# Designing a minibinder against an Oceanospirillaceae protein

The target is an Oceanospirillaceae protein annotated as "twin-arginine translocation pathway signal"; the sequence used may be just one domain.

Target sequence: MEINRRRFCRLLGSAMLLPSLALAADYDSPSAEPMFASAARDSAGQFHLYLIGQQGEVLLDHPLPGRAHHTEAHPHLPLLACIARRPGNFIDLVDYRQQRLVKRITAGSGRHFFGHGIFSEDGRWLITTENEIESGQGRVVIRALETNYSIIADYPSYGTGPHELIQQPGSPILTVANGGILTHPDHGREKLNLDSMQPSLLRLNLHSGERLEQQQLPAHLHQLSIRHIDTNRQGSTVIALQDQAGKGHNRPLVAVHHPGQPIELLQAPQAVYLAMKGYCGSARFDHSGRFAAVSAPRGNLISFWDLHENRFISAIKSRDGCGLAATGNSAEFIISAGTGHCLRHNLKQGTTKRLPSTMATAWDNHLATLSF

Starting binder, a helical design of 75 residues: MTEEENAFARRQFRAYLRRHGLELTPNDRDALPIQAGFFREILEEHPGLSDRQADRVGVHLHEAFRRVFAEARAQ

Predicted starting complex, target first:
Amino acid sequence: MEINRRRFCRLLGSAMLLPSLALAADYDSPSAEPMFASAARDSAGQFHLYLIGQQGEVLLDHPLPGRAHHTEAHPHLPLLACIARRPGNFIDLVDYRQQRLVKRITAGSGRHFFGHGIFSEDGRWLITTENEIESGQGRVVIRALETNYSIIADYPSYGTGPHELIQQPGSPILTVANGGILTHPDHGREKLNLDSMQPSLLRLNLHSGERLEQQQLPAHLHQLSIRHIDTNRQGSTVIALQDQAGKGHNRPLVAVHHPGQPIELLQAPQAVYLAMKGYCGSARFDHSGRFAAVSAPRGNLISFWDLHENRFISAIKSRDGCGLAATGNSAEFIISAGTGHCLRHNLKQGTTKRLPSTMATAWDNHLATLSF
Amino acid sequence: MTEEENAFARRQFRAYLRRHGLELTPNDRDALPIQAGFFREILEEHPGLSDRQADRVGVHLHEAFRRVFAEARAQ
Repeated sequence: MEINRRRFCRLLGSAMLLPSLALAADYDSPSAEPMFASAARDSAGQFHLYLIGQQGEVLLDHPLPGRAHHTEAHPHLPLLACIARRPGNFIDLVDYRQQRLVKRITAGSGRHFFGHGIFSEDGRWLITTENEIESGQGRVVIRALETNYSIIADYPSYGTGPHELIQQPGSPILTVANGGILTHPDHGREKLNLDSMQPSLLRLNLHSGERLEQQQLPAHLHQLSIRHIDTNRQGSTVIALQDQAGKGHNRPLVAVHHPGQPIELLQAPQAVYLAMKGYCGSARFDHSGRFAAVSAPRGNLISFWDLHENRFISAIKSRDGCGLAATGNSAEFIISAGTGHCLRHNLKQGTTKRLPSTMATAWDNHLATLSF
Repeated sequence: MTEEENAFARRQFRAYLRRHGLELTPNDRDALPIQAGFFREILEEHPGLSDRQADRVGVHLHEAFRRVFAEARAQ
């Protein structure tokens, strides 16, 4: 057996890695109980990642180089990931205890982020949905924290325009929302394939990249884009849909998937679906995994659903409300809005409370809760 | 990656497994952790790599790892 070290060394390259910049000396950070983190735009048009405490205090203000979309908390470390929405090309990894940027990641050549990513449940992997620009094919990219976020896996998403992804709790299964919409940076946000779009819900093995299951809506509903999802411990997925066919539709915009079953469109009064104005922006299970919230920011509406009974429960008004997160309490949600307000709603008590705020800001469409 | 480079990477990966007393099985739970451990050793031996270079290496090693894993599954 002959070892060709010279050819293998050319693959590895010889460039010197600069050591990480010397860490700033630790400073006394106030001990505080964080409530949530989210990207936001201030009144001057500047972009931020904020961490908000239980009393509405700002615990972190990290300036962003552009608009970010999804924020994700590491399960164990005091670390937030904030993923850019195109045209931005960054993931900022921020230590919120030391209040410093740990690393800024860019997508590889010919790639861009879709504004979504997660930490794996064990905290070892950073996982993103990405576009391979020239082919228009979706990718699921895995970066290892232990190798300073170097790519260790690059799987197909088996579709176009993957957006949100979630790891099923307690399992290696990734659920991925393939939106089905093709765009290209040279064409702005022009949608290149509406007549032929094929959105899908993918279940993928994190460790092997094997497709376990892929579901589509009925063919006549192929223009309902699958963008935003959440999963529970049983592997059920709540799905928020966006109707690309235009106004005048009263199609269901909330769906559920149970493993091995077709996607089921959930029934609700026609007035509820009309009020959504064809656009659902976020979906989240509550702490119990039984109840789900779905936001419709264009309709100023948050809808609530029982996934044990597959039925609509209720809706509340929330002007430009989009971001959703569970609390540590069953049947309870936090709602953030592009107008800057935040609400806490409890389905069992039927109560809605405005959370304290110390600033004027426009929250982005997603938030992460940290304290339970 | 050429077939020759892939074959070399596969040999280095199998040597890593032997050094650490690891057996590659059809159990998917160990696939990424084992690959990450191997990749960390490569990066420690080559501290001059840029992020872009490290990503290229990672993709190439993943290709080689997938072939080794597929061979183990076939047995």

The site centers on the target strand running from I152 to Y155, with W125 on another strand and loops bearing E146, T147, I151, H207 and S208. Binder helices 2 and 3 lie across it, and the starting model also has contacts with the target's N-terminal segment. None of these binders has been made or tested, so all structures and binding effects are predictions.

## 1. R40Q + P47L + G48A

Computationally, the binder carrying R40Q + P47L + G48A binds far less favorably than the starting design, which we keep. R40, in helix 2, forms a salt bridge with target E146, and loop residues P47 and G48 make backbone hydrogen bonds to target L17 and A15. The mutant cannot be placed reliably. Glutamine removes the charge, and replacing proline and glycine may reshape the loop, but we cannot separate these effects.

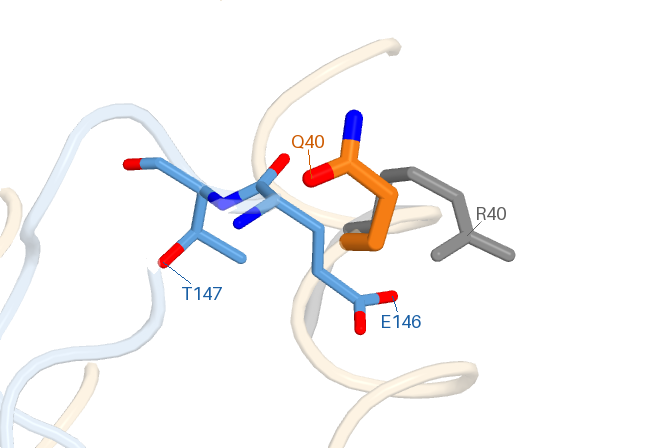
R40Q laid onto the earlier design's pose near target E146 and T147, with the old side chain gray, the new one orange and target residues blue. Only one of the repeated predictions is pictured each time, with dashes for its possible hydrogen bonds; the text goes by what most predictions agree on, which may be fewer bonds.

## 2. G58A

For G58A, the predicted effect on binding is strongly unfavorable, so glycine stays. G58, in helix 3, grazes target I151 and I152. Alanine brushes only I151, the binder moves, and its F39 loses contact with target I152. Glycine lets a helix approach a surface closely, and even a methyl group probably crowds this spot.

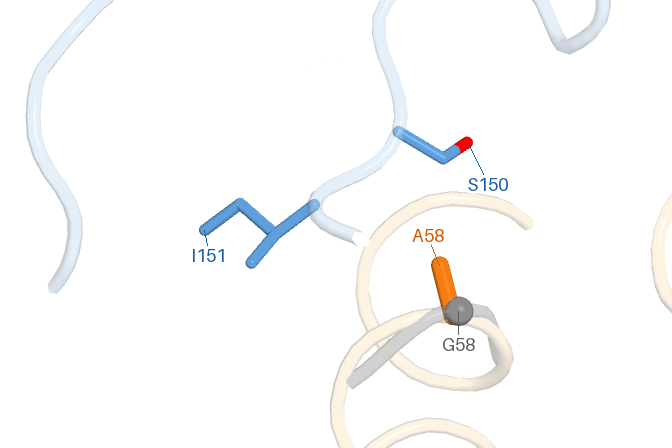
G58A near target S150 and I151, with the old binder laid onto the new pose.

## 3. L32F + Q35F

For the L32F + Q35F mutant, predicted binding improves, making it the best design so far. Both positions are in helix 2. L32 rests against target W125, I142, I152, L206 and H207; phenylalanine keeps W125, I152 and H207, gives up the others and reaches A153. Position 35 trades a hydrogen bond to the target I152 backbone for nonpolar contact with that residue.

As the binder resettles, its R29 meets target H207 and its F39 meets target I151. Binder P33 and A36 lose target W125 and E146 respectively, and binder H62 loses its hydrogen bond to the target I152 backbone. Aromatic rings plausibly suit this largely hydrophobic patch, though neither change can be credited alone.

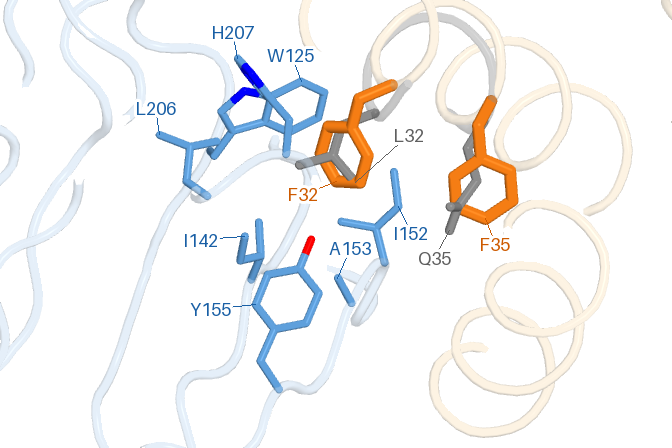
L32F + Q35F with target W125, I142, I152, A153, Y155, L206 and H207.

## 4. E45K

The modelled effect of E45K on binding, judged against the best design so far, is neutral, and the change is set aside. The binder moves, but neither glutamate nor lysine at this helix 2 position keeps hold of the target, which probably explains why reversing the charge matters so little.

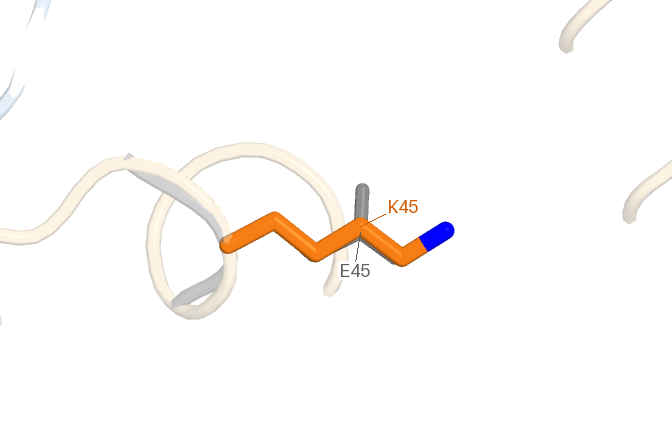
E45K, with the old binder laid onto the new pose and no target residue close enough to draw.

## 5. F39Y + D55Y

The verdict on F39Y + D55Y is a large predicted destabilization of binding, and the mutant is dropped. F39, in helix 2, lies against target T147, S150, I151 and I152. D55, in helix 3, touches target I151 and hydrogen-bonds to its backbone. No dependable complex emerges for the mutant. A buried hydroxyl at 39 could be responsible, as could a bulky ring replacing the small hydrogen-bond acceptor at 55.

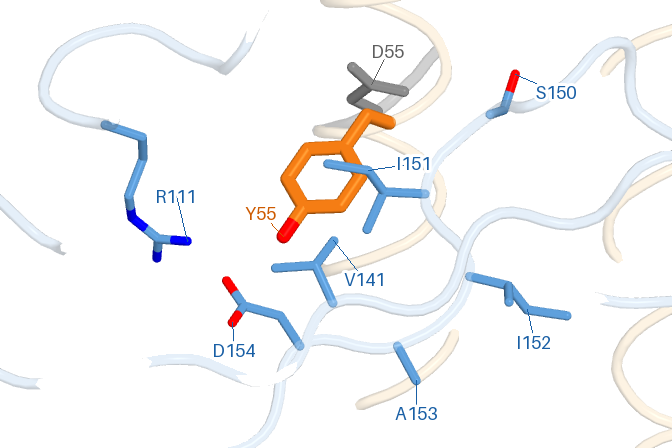
D55Y laid onto the earlier design's pose, near target residues including S150, I151 and I152.

## 6. V59L

The binder is changed by V59L, and enhanced binding is predicted, so this becomes the best design so far. V59, in helix 3, only skims target I151 and D154, whereas leucine settles against both and against A153. In the adjusted complex, binder D28 gains target H207 and binder F39 loses target I151. The longer side chain seems to fill space that valine leaves open. Compare its neighbor, position 58, where added bulk appears costly.

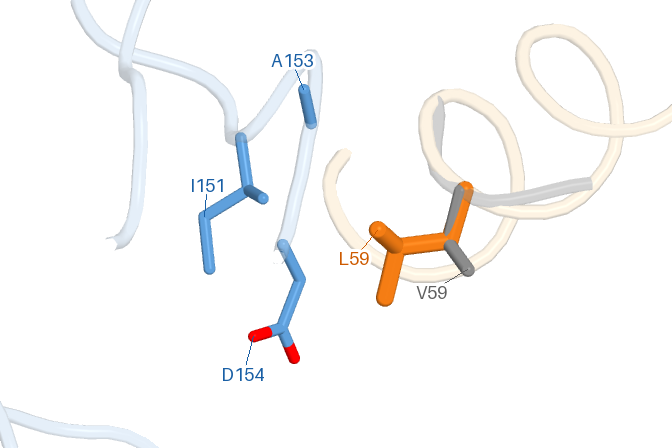
V59L beside target I151, A153 and D154, with the old binder laid onto the new pose.

## 7. F8L + R40L

Computationally, F8L + R40L binds far less favorably than the best design so far and is discarded. Binder F8, in helix 1, has no lasting target contact in that design, while R40 lies against target E146 and pairs with its charge. The mutant's position on the target is uncertain. As in mutant 1, a salt bridge that may be important is removed, but F8L could also disturb the binder's own fold.

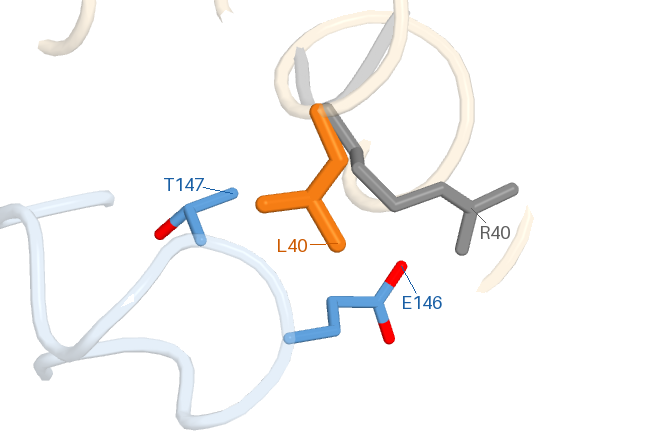
R40L laid onto the earlier design's pose, near target E146 and T147.

## 8. A9M + F32W + L49Y

For A9M + F32W + L49Y, the computed call on binding is strongly unfavorable, and none is kept. A9 in helix 1 and L49 in the loop have no persistent target contact, whereas F32 nestles among target W125, I152, A153 and H207. The modelling finds no convincing placement for the mutant. Tryptophan may be too large for that space, although the other two enlargements could strain the binder itself.

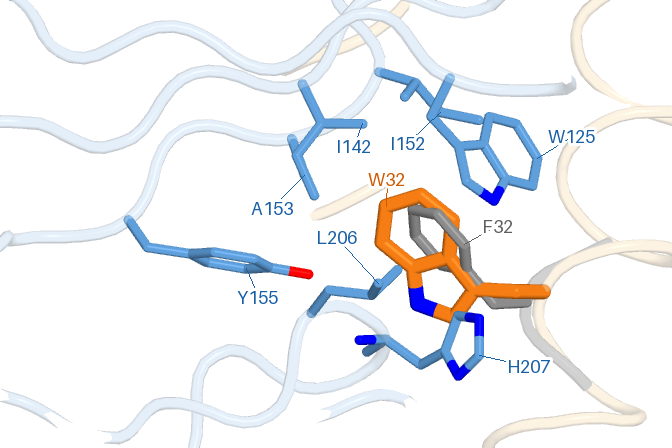
F32W laid onto the earlier design's pose, among target residues including W125, I152, A153 and H207.

## 9. G48E + H60Y

For the G48E + H60Y mutant, predicted binding stays about the same, and we do not adopt it. Neither loop position 48 nor helix 3 position 60 engages the target consistently, before or after. Both touch the target's N-terminal segment in the starting model, but those contacts are now absent, which may explain the tolerance.

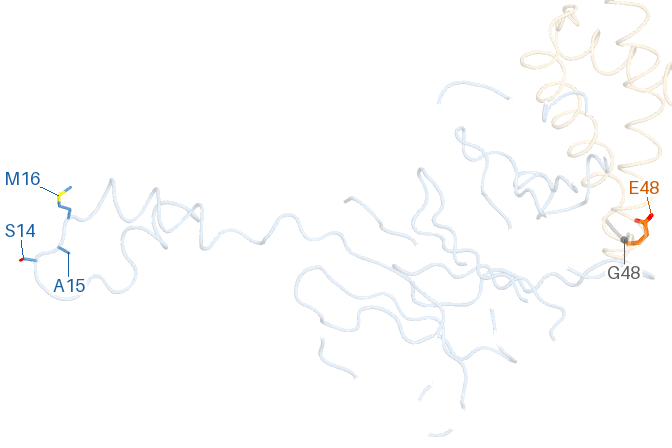
G48E near target S14, A15 and M16.

## 10. I42V

The expected effect of I42V on binding is neutral, so the best design so far stands. The binder repositions, but neither isoleucine nor valine at this helix 2 position makes a lasting target contact. Trimming a methyl group here apparently costs the interface little.

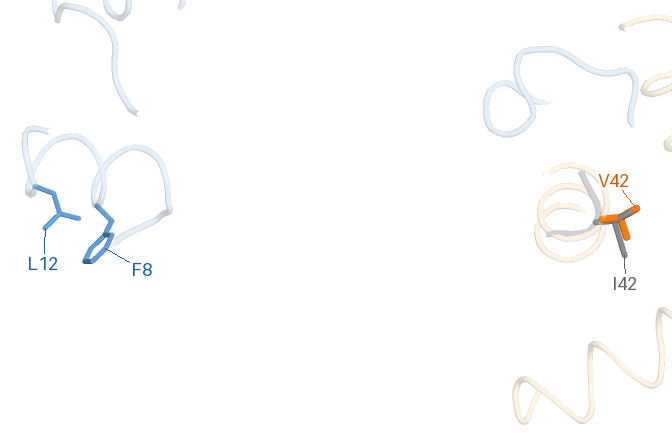
I42V near target F8 and L12.

## 11. I42V + E45K + H62N

The verdict on I42V + E45K + H62N is a predicted stabilization of binding, and all three changes are carried forward. Positions 42 and 45 remain out of steady reach of the target. In helix 3, H62 leans on target I152 and A153, whereas asparagine hydrogen-bonds to the I152 backbone.

The binder shifts, and its R66 now hydrogen-bonds to target Y155 and the H207 backbone while resting on S208. Binder D28 loses target H207, and binder L59 loses target D154. Since I42V and E45K each look neutral alone, H62N is the likeliest contributor, its compact amide suiting an exposed strand backbone. It is never tried alone, however.

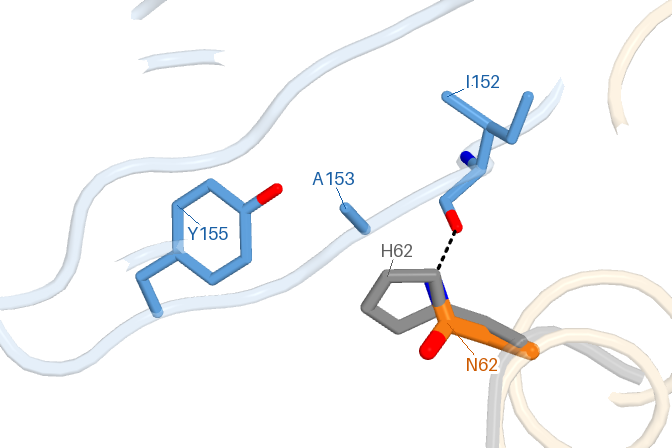
H62N beside target I152, A153 and Y155.

## 12. L43Y

The binder is changed by L43Y, and impaired binding is predicted, so leucine stays. Both side chains at this helix 2 position contact target T147. The binder moves and its D28 regains target H207. The contacts do not explain the loss, though tyrosine's larger ring may fit less well beside the loop.

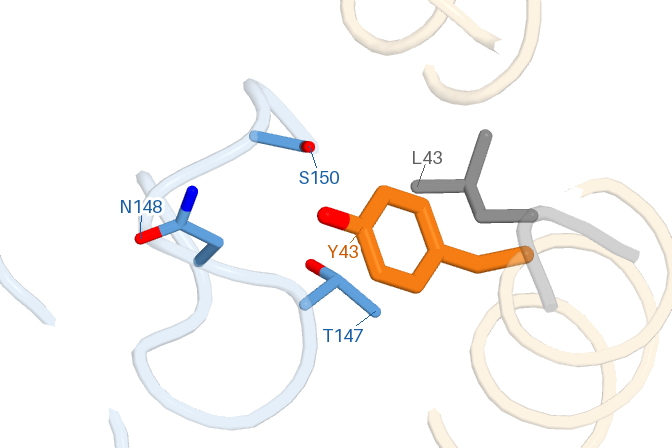
L43Y near target T147, N148 and S150.

## 13. F32V + L43T

Computationally, F32V + L43T binds far less favorably than the best design so far and is not retained. F32 spans target W125, I152, A153 and H207, and L43 covers target T147. No trustworthy arrangement is found for the mutant. Both replacements are smaller and branched at the beta carbon, so they may leave gaps and weaken helix 2.

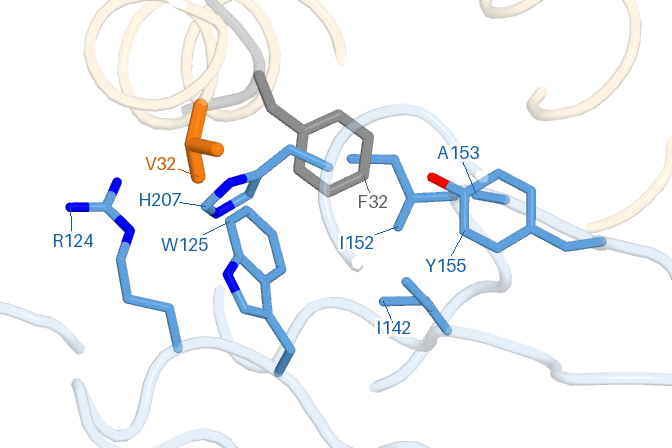
F32V laid onto the earlier design's pose, among target residues including W125, I152, A153 and H207.

## 14. R29Q

For R29Q, the predicted call on binding is neutral, and arginine remains. Either side chain at this helix 2 position lies against target H207, suggesting that the contact does not need a positive charge.

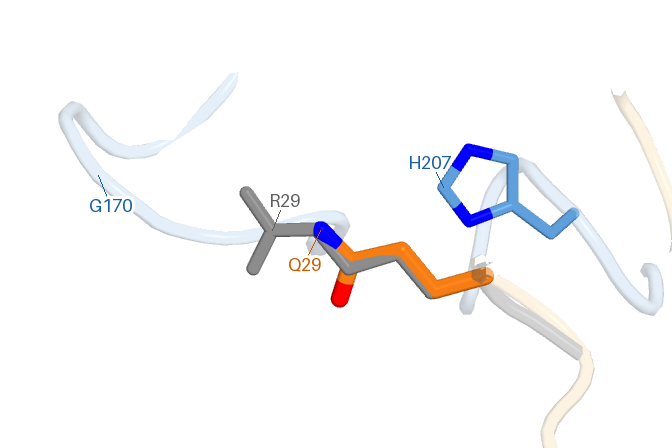
R29Q near target G170 and H207.

## 15. F32L + F39A + R66N

For the F32L + F39A + R66N mutant, predicted binding deteriorates sharply, and it is rejected. Leucine at 32 keeps target W125, I152 and H207 but exchanges A153 for I142. F39 covers target T147, S150 and I152, while alanine only grazes T147 and I152. R66 links to target Y155, H207 and S208, but the shorter asparagine holds none of them.

The binder also moves: its P33 gains target W125, its R29 loses target H207, and its L59 loses target A153. The contacts lost at 39 and 66 offer a plausible explanation, but no change is isolated.

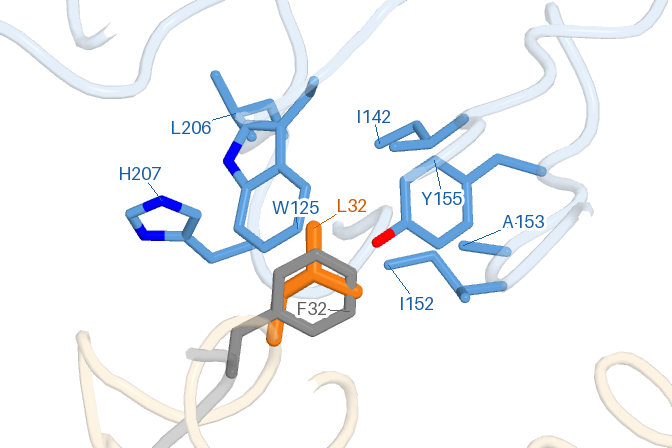
F32L among target residues including W125, I142, I152, A153 and H207.

## What this target wants from a binder

The best design overall is mutant 11, carrying L32F + Q35F + I42V + E45K + V59L + H62N. It is predicted to bind far better than the start, and its interface is modelled with confidence.

Final sequence: MTEEENAFARRQFRAYLRRHGLELTPNDRDAFPIFAGFFREVLEKHPGLSDRQADRVGLHLNEAFRRVFAEARAQ

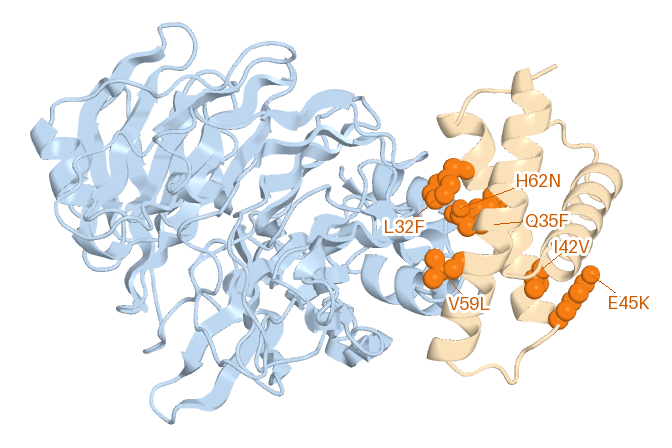
The whole final complex, with the target pale blue, the binder pale orange and side chains that differ from the start as orange spheres.

The predictions favor a hydrophobic face on helix 2, with phenylalanines at binder positions 32, 35 and 39 gathered around target I152 and leucine at 43 against target T147. On helix 3, they favor glycine at 58 for close approach and leucine at 59 to reach target I151 and A153.

Polar groups complete the modelled interface. Binder D55 and N62 hydrogen-bond to the backbone of target I151 and I152, and binder R66 reaches target Y155 and the H207 backbone. Binder R40 and D51 form salt bridges with target E146 and K103, although D51 is never varied. Binder positions 29, 42, 45, 48 and 60 tolerate the changes tried.

The clearest changes to avoid, each tried alone, are alanine at 58 and tyrosine at 43. With less certainty, because these come in combinations, the predictions also argue against tryptophan or valine at 32, tyrosine or alanine at 39, threonine at 43, tyrosine at 55, and giving up the arginines at 40 and 66.